User: An arginine in a helical stretch of Tail protein X, from Hyphomicrobiales, is surrounded by several loops of this antibody Fv. What holds the two proteins together?

Target: MPQRVTVQRVGTTLDLLLFRAYGRRGNTSAMLSSAYALNRGIARRGTVLPLLTPVLLPDLDTSKPATKRAAVNLFGDT

Starting Fv: VH: QVQLQESGPGLVAPSQSLSITCTVSGFSLTNYYMNWVRQPPGKGLEWLGMILRGGYAFYNSALKSRLSISKDNSKSQVFLKMNSLHTDDTARYYCARDGNSGMDYWGQGTTLTVSS VL: DIVLTQSPASLSASVGETVTITCRASGNVYDYLAWYQQKQGKSPQLLVYSASSLADGVPSRFSGSGSGTQYSLKINSLQPEDFGSYYCQHYLKAPSTFGGGTKLEIK

The two are predicted to dock like this:
């Protein structure tokens, strides 16, 4: 079941919420894509989310093993 | 070319504060986590903390009350601050880049000596 | 905090030998385990990440293996440049930790 969280600190990003909930297992491209799919329109709010923004975190996808570097796309800065 | 370089005070008295700057080039701090690691003379590596792409930091549990990590993305700089220094804080201090696949690039480190 | 116990603490071997270093975690690290080499007076260098993936430029004589709480670094056909210290590290979550290190001496 997706977790429900509310942004409680200035400077909170989806990256932080996933890392805090799941560690590195939450920092995959699949998990990030799932988070955007669960939270329609959240991408329009920018990288830093406003206080009190409600966020649904996807369940951890345990079927995917650790992979090579999860470096961000060099062309997709920010 | 990815480069990281630490710069710090070298010698500090006990009870004072440490401030070390890691200057990076060849990549953007908005795309990578950054870590701080220290190594006392003749001893192993100790993880101090990390700063996420968005600027939130996590710390070594034993040192959390004395540590602060921050960054300035526009200056390509990461900062480590440590309060209430002890002689046990004598070490070489490193910054390292982290793309979620271990720490792939390290600075040369800077030595801190805490001596009365 | 997850504790990493590395063994042996020190090891002597001859050029051409095969050596294995082990790293045991106090809890599952889900293959978020890295290995580093540190030569005397130098910064650490990444050898292996994700338990078994070689970092760019690392010779194929290095290999990582293991899962769960038990991991190993193997060095086949030891070369003179392999002399130094080796550390495992988990990066599953914060806080991250290092193993105590293994000093490899070449005869």
């Amino acid at each position: 079941m997706p977790q429900r969280v509310t942004v409680q600190r200035v400077g909170t990003t989806l990256d932080l919420l996933l890392f805090r909930a799941y560690g590195r297992r939450g920092n995959t491209s699949a998990m990030l894509s799932s988070a955007y799919a669960l939270n329609r329109g959240i991408a329009r709010r920018g990288t830093v989310l406003p206080l009190l923004t409600p966020v649904l975190l996807p369940d951890l996808d345990t079927s995917k093993p650790a992979t090579k570097r999860a470096a961000v796309n060099l062309f997709g800065d920010t | 070319q990815v480069q990281l370089q630490e710069s710090g005070p070298g010698l500090v008295a006990p009870s004072q504060s440490l401030s070390i700057t890691c200057t990076v080039s060849g990549f953007s701090l908005t795309n990578y986590y950054m870590n701080w690691v220290r190594q006392p003379p003749g001893k192993g590596l100790e993880w101090l903390g990390m700063i996420l792409r968005g600027g939130y930091a996590f710390y070594n549990s034993a040192l959390k009350s004395r540590l602060s990590i921050s960054k300035d993305n526009s200056k390509s700089q990461v900062f480590l601050k440590m309060n209430s220094l002890h002689t046990d804080d004598t070490a070489r201090y490193y910054c390292a880049r982290d793309g979620n696949s271990g720490m792939d690039y390290w600075g040369q480190g800077t030595t801190l000596t805490v001596s009365s | 905090d997850i504790v990493l116990t590395q063994s042996p603490a020190s090891l002597s071997a001859s050029v051409g030998e095969t050596v294995t270093i082990t790293c045991r975690a106090s809890g599952n690290v889900y293959d978020y385990l890295a290995w580093y080499q540190q030569k005397q007076g130098k910064s650490p260098q990444l050898l292996v990440y994700s338990a078994s993936s070689l970092a760019d430029g690392v010779p194929s004589r290095f290999s990582g293996s293991g899962s769960g709480t038990q991991y190993s670094l193997k060095i086949n056909s030891l070369q003179p440049e392999d002399f130094g210290s080796y550390y495992c590290q988990h990066y599953l979550k914060a806080p991250s930790t290092f193993g105590g290190g293994t000093k490899l001496e070449i005869k």

Expert: All structures and binding outcomes here are computed rather than measured. Numbering is sequential along each chain, and antibody residues are marked VH or VL. That arginine, target Arg24, meets VH Asp98, VH Asn100 and light-chain loops. Nearby, CDR-H2 covers target Leu16 and Phe19.

User: Would VH D98Y + G99N, in CDR-H3, outcompete the starting sequence?

Expert: No, it would plausibly lose badly. VH Asp98 forms a salt bridge with target Arg24, while VH Gly99 only grazes the target. The mutant has no reliable modelled pose, perhaps because it trades a charge partner for bulk.

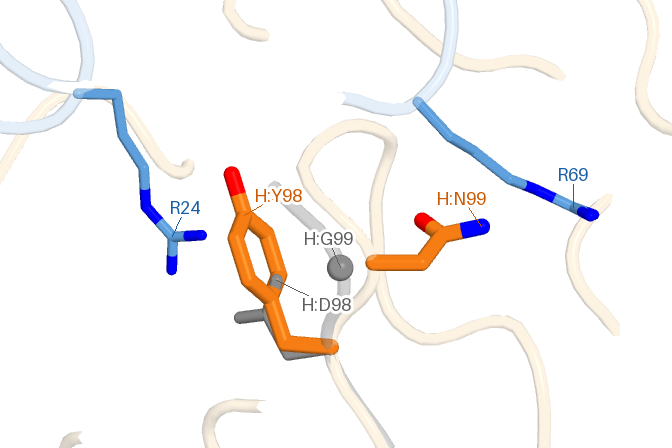
VH D98Y + G99N overlaid on the parent pose near target Arg24 and Arg69, with old side chains gray, new ones orange and target residues blue. Throughout, dashed lines are the polar contacts of just the one model drawn; the discussion ignores those that don't recur across predictions.

User: Characterise the effect of VH T30I + VL S50W.

Expert: Neutral: predicted binding is about the same. VH Ile30 loses threonine's faint contact, and VL Trp50 rests against target Pro65. Both positions seem peripheral.

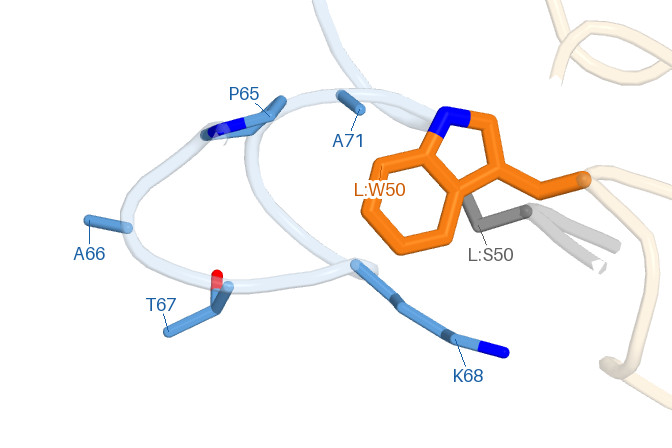
VL S50W near target Pro65 and Ala66.

User: Suppose VL D31N + Y32K + Y91R were introduced. What would happen?

Expert: Binding would probably weaken sharply, and no dependable pose emerges. VL Asp31 has no steady contact, but VL Tyr32 lies against target Arg24 and Arg25, and VL Tyr91 against Arg24. Replacing those rings with positive charges likely invites repulsion.

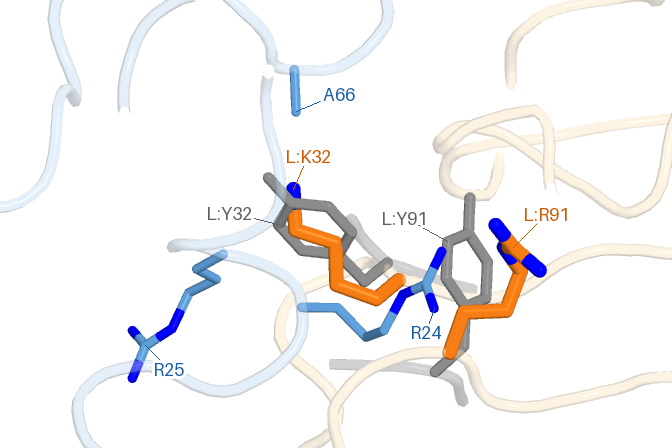
VL Y32K + Y91R near target Arg24 and Arg25.

User: Would VH Y32K + N100E beat the parent sequence?

Expert: Plausibly not; they look evenly matched. VH Lys32 loses a marginal contact. VH Asn100 hydrogen-bonds to target Arg24, whereas glutamate, despite its complementary charge, only brushes it in a shifted pose.

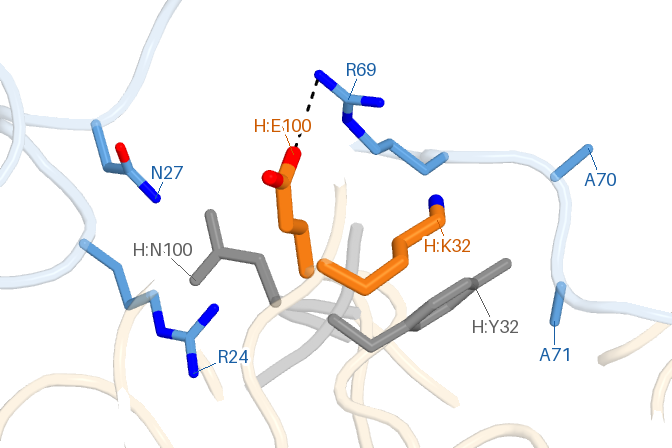
VH Y32K + N100E near target Arg24, Asn27 and Ala71.

User: How does VH L52M + N100D affect binding?

Expert: Favourably: predicted binding improves, and this becomes the parent sequence. VH Asp100 turns the hydrogen bond with target Arg24 into a salt bridge, so the shorter acid may fit better than glutamate. VH Met52 keeps leucine's contacts with target Leu16 and Phe19 and adds Asp15. Either substitution could be responsible.

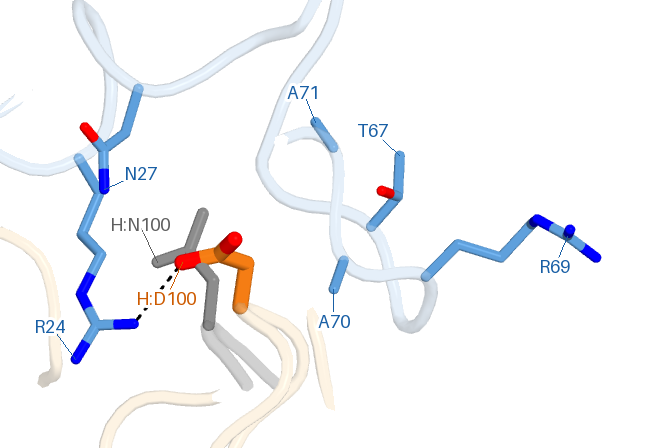
VH N100D near target Arg24 and Asn27.

User: What if VH F58W + VL L92F were introduced?

Expert: Binding would likely improve, so both are carried forward. VH Trp58, in CDR-H2, still covers target Leu16 and Phe19. VL Phe92, in CDR-L3, keeps the backbone hydrogen bond to target Arg24 and the contact with Arg25. Their partners are unchanged and some contacts elsewhere disappear, so better coverage by larger side chains is only a guess.

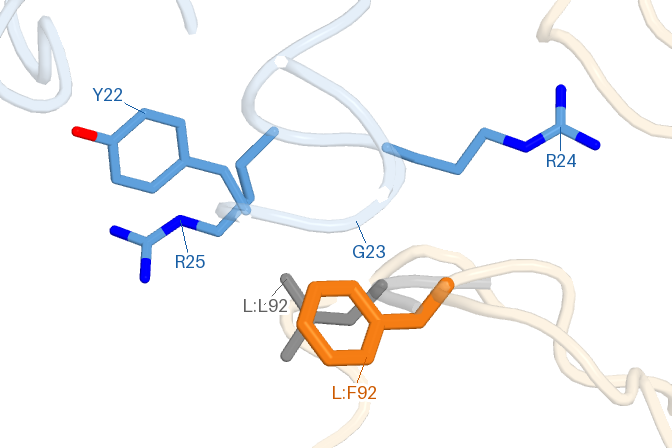
VL L92F near target Arg24 and Arg25.

User: Would VH G54K + VL D31N + VL Y91G outcompete the parent sequence?

Expert: No, it would plausibly fall far behind. VH Lys54 gains a salt bridge to target Asp15, and VL Asn31 makes no steady contact. VL Gly91 keeps its backbone hydrogen bond to target Arg24 but loses the ring's packing, and the pose moves. That loss, or glycine's flexibility, may outweigh the bridge.

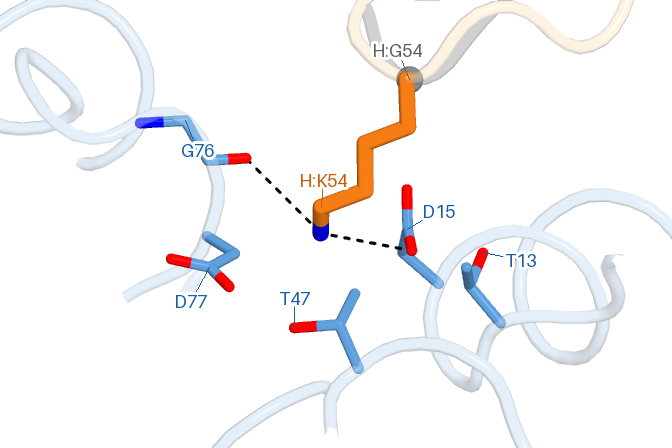
VH G54K near target Asp15 and Thr47, with the parent overlaid on the new pose.

User: Characterise VL Y91V + F92L.

Expert: Neutral: predicted binding is essentially unaltered. VL Val91 also keeps only the backbone bond to target Arg24, while VL Leu92 retains phenylalanine's contacts. The pose shifts and VH Tyr56 reaches target Arg9, possibly compensating. A ring at VL 91 therefore seems dispensable here.

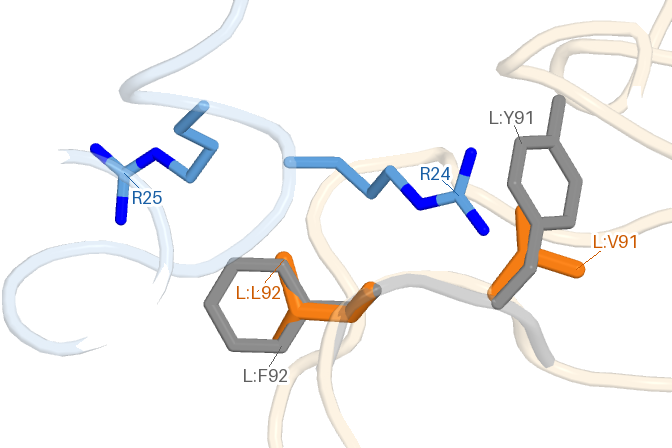
VL Y91V + F92L near target Arg24 and Arg25, with the parent overlaid on the new pose.

User: Suppose we introduce VH D100F + VL Y32W?

Expert: Binding would probably be much weaker, with no trustworthy pose. VH Phe100 cannot replace aspartate's salt bridge to target Arg24, and VL Trp32 may crowd the space tyrosine occupies against Arg24 and Arg25.

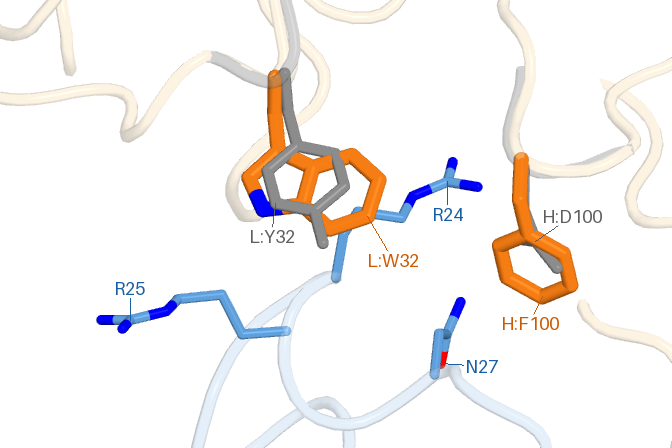
VH D100F + VL Y32W overlaid on the parent pose near target Arg24, Arg25 and Asn27.

User: Would VH G54D + Y56L outdo the parent sequence?

Expert: No, it would plausibly lose by a wide margin. In a shifted pose, VH Asp54 forms a salt bridge to target Arg20 and a hydrogen bond to Thr12. VH Leu56 leaves tyrosine's partner, target Leu16, for Arg9 and Arg20. These reasonable-looking contacts do not explain the loss.

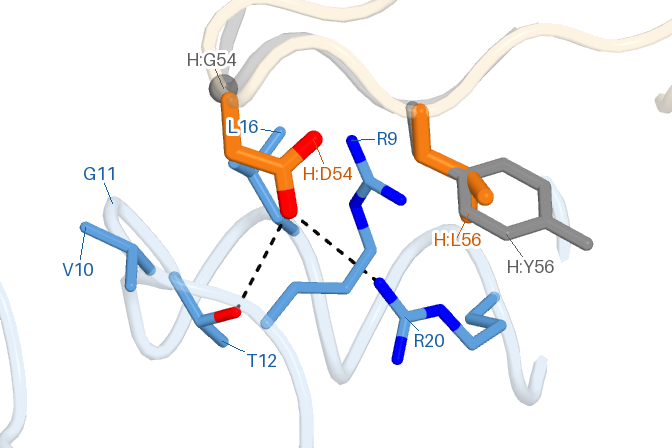
VH G54D + Y56L near target Arg9, Leu16 and Arg20, with the parent overlaid on the new pose.

User: What is the effect of VH Y33F + VH G54K + VL D31N?

Expert: Favourable: modelled binding improves, making this the parent sequence. As the pose adjusts, VH Phe33, in CDR-H1, gives up tyrosine's hydrogen bond to target Asn27 but touches Phe19 as well as Arg24. VH Lys54 bridges to target Asp15 and lies along Thr13 and Thr47, while VL Asn31 still lacks a partner. The latter two substitutions also accompany VL Y91G above, which casts suspicion on that glycine, although VH 33 differs too.

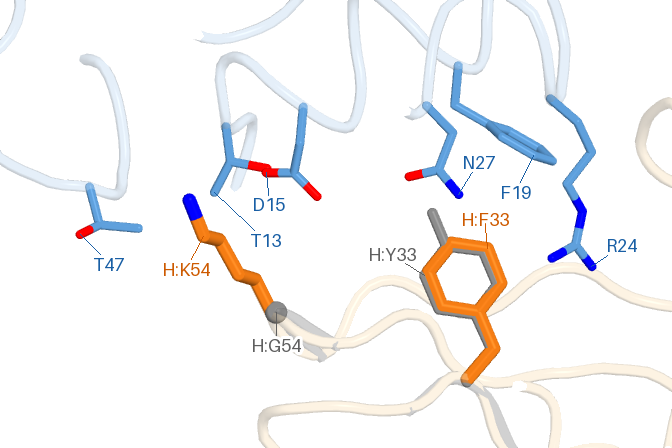
VH Y33F + G54K near target Asp15, Phe19 and Arg24, with the parent overlaid on the new pose.

User: What would happen with VH W58F + VL F92L?

Expert: Binding would probably weaken. Both smaller residues keep their partners, but the pose moves. VH Met52 loses target Leu16 and VH Lys54 loses Thr13 and Thr47, although VH Tyr56 gains contacts. The larger pair may help seat the neighbouring residues.

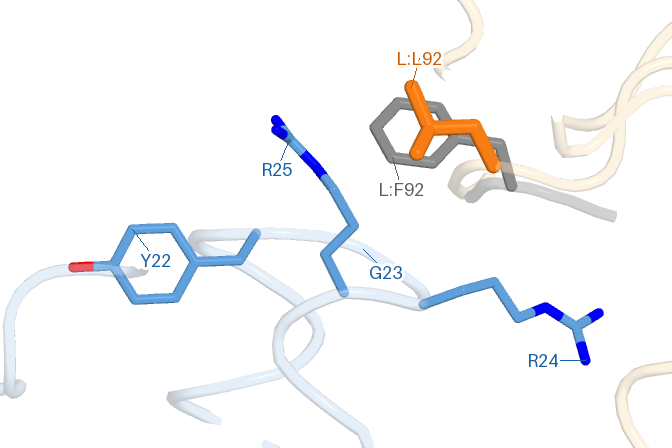
VL F92L near target Arg24 and Arg25.

User: Would VH Y56R + G99N + D104G outcompete the parent sequence?

Expert: No, it would plausibly lose heavily. VH Tyr56 hydrogen-bonds to target Arg9 and Arg20, and arginine instead puts a positive charge beside both. The pose shifts and VH Phe33 loses target Phe19. VH 99 and 104 have no steady contacts before or after, so repulsion is the likeliest cause, though altered loop shape could contribute.

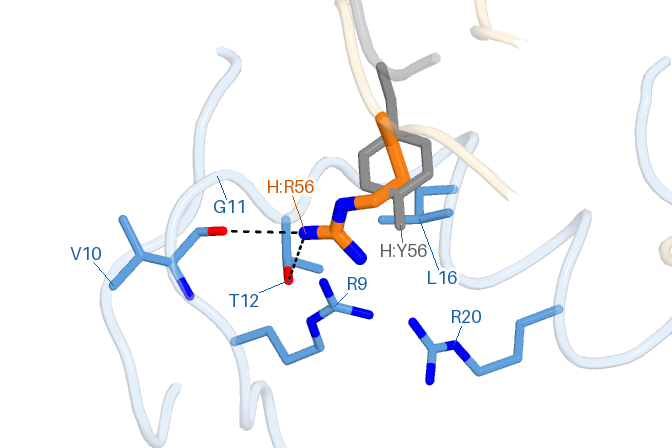
VH Y56R near target Arg9, Leu16 and Arg20.

User: Characterise VH K54L + VL Y30M + VL D56P.

Expert: Strongly unfavourable: predicted binding suffers. VH Leu54 keeps lysine's neighbours but swaps the salt bridge to target Asp15 for a backbone hydrogen bond. VL Met30 touches target Arg25 as tyrosine does, and VL 56 makes no steady contact. The shifted pose also breaks hydrogen bonds from VH Tyr56 and Asp100. Losing the charge pair may matter, but it is not isolated.

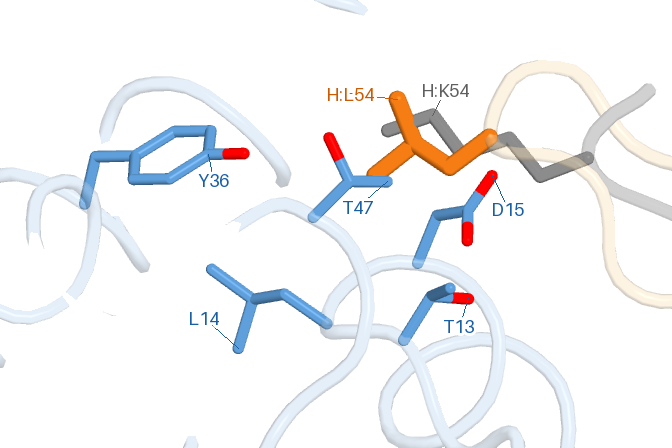
VH K54L near target Thr13, Asp15 and Thr47.

User: Suppose VH F33Y + VL F92L were introduced?

Expert: Binding would probably weaken. With a shift in pose, VH Tyr33 regains target Asn27 but loses Phe19, and VL Leu92 keeps its backbone bond but loses target Arg25. Packing may count for more than the restored hydrogen bond.

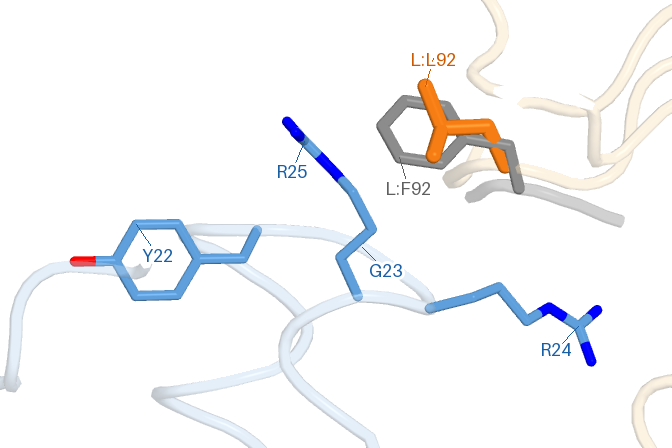
VL F92L near target Arg24 and Arg25.

User: Which design is best overall, and what does this target want?

Expert: The best carries VH Y33F + L52M + G54K + F58W + N100D and VL D31N + L92F. It has a confidently modelled interface and is predicted to bind far better than the start.

Final Fv: VH: QVQLQESGPGLVAPSQSLSITCTVSGFSLTNYFMNWVRQPPGKGLEWLGMIMRKGYAWYNSALKSRLSISKDNSKSQVFLKMNSLHTDDTARYYCARDGDSGMDYWGQGTTLTVSS VL: DIVLTQSPASLSASVGETVTITCRASGNVYNYLAWYQQKQGKSPQLLVYSASSLADGVPSRFSGSGSGTQYSLKINSLQPEDFGSYYCQHYFKAPSTFGGGTKLEIK

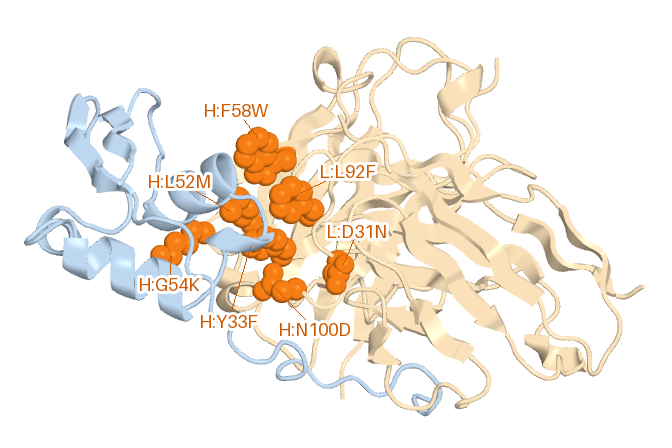
The final complex, with the target pale blue, the Fv pale orange and side chains that differ from the start as orange spheres.

The predictions favor flanking target Arg24 with aspartates at VH 98 and 100, backed by main-chain hydrogen bonds from VL 91 and 92. Aromatic rings at VL 30, 32 and 92 cover Arg24 and Arg25, although valine at VL 91 with leucine at 92 is tolerated. The hydrophobic patch at target Leu16 and Phe19 suits VH Phe33, Met50, Met52 and Trp58. At its edge, VH Lys54 pairs with target Asp15, and VH Tyr56 hydrogen-bonds to Arg9 and Arg20.

Because the substitutions come in groups, individual credit remains uncertain. The predictions argue against positive charges facing the target's arginines, rings replacing the two aspartates, glycine at VL 91, and giving up VH Lys54 or Tyr56.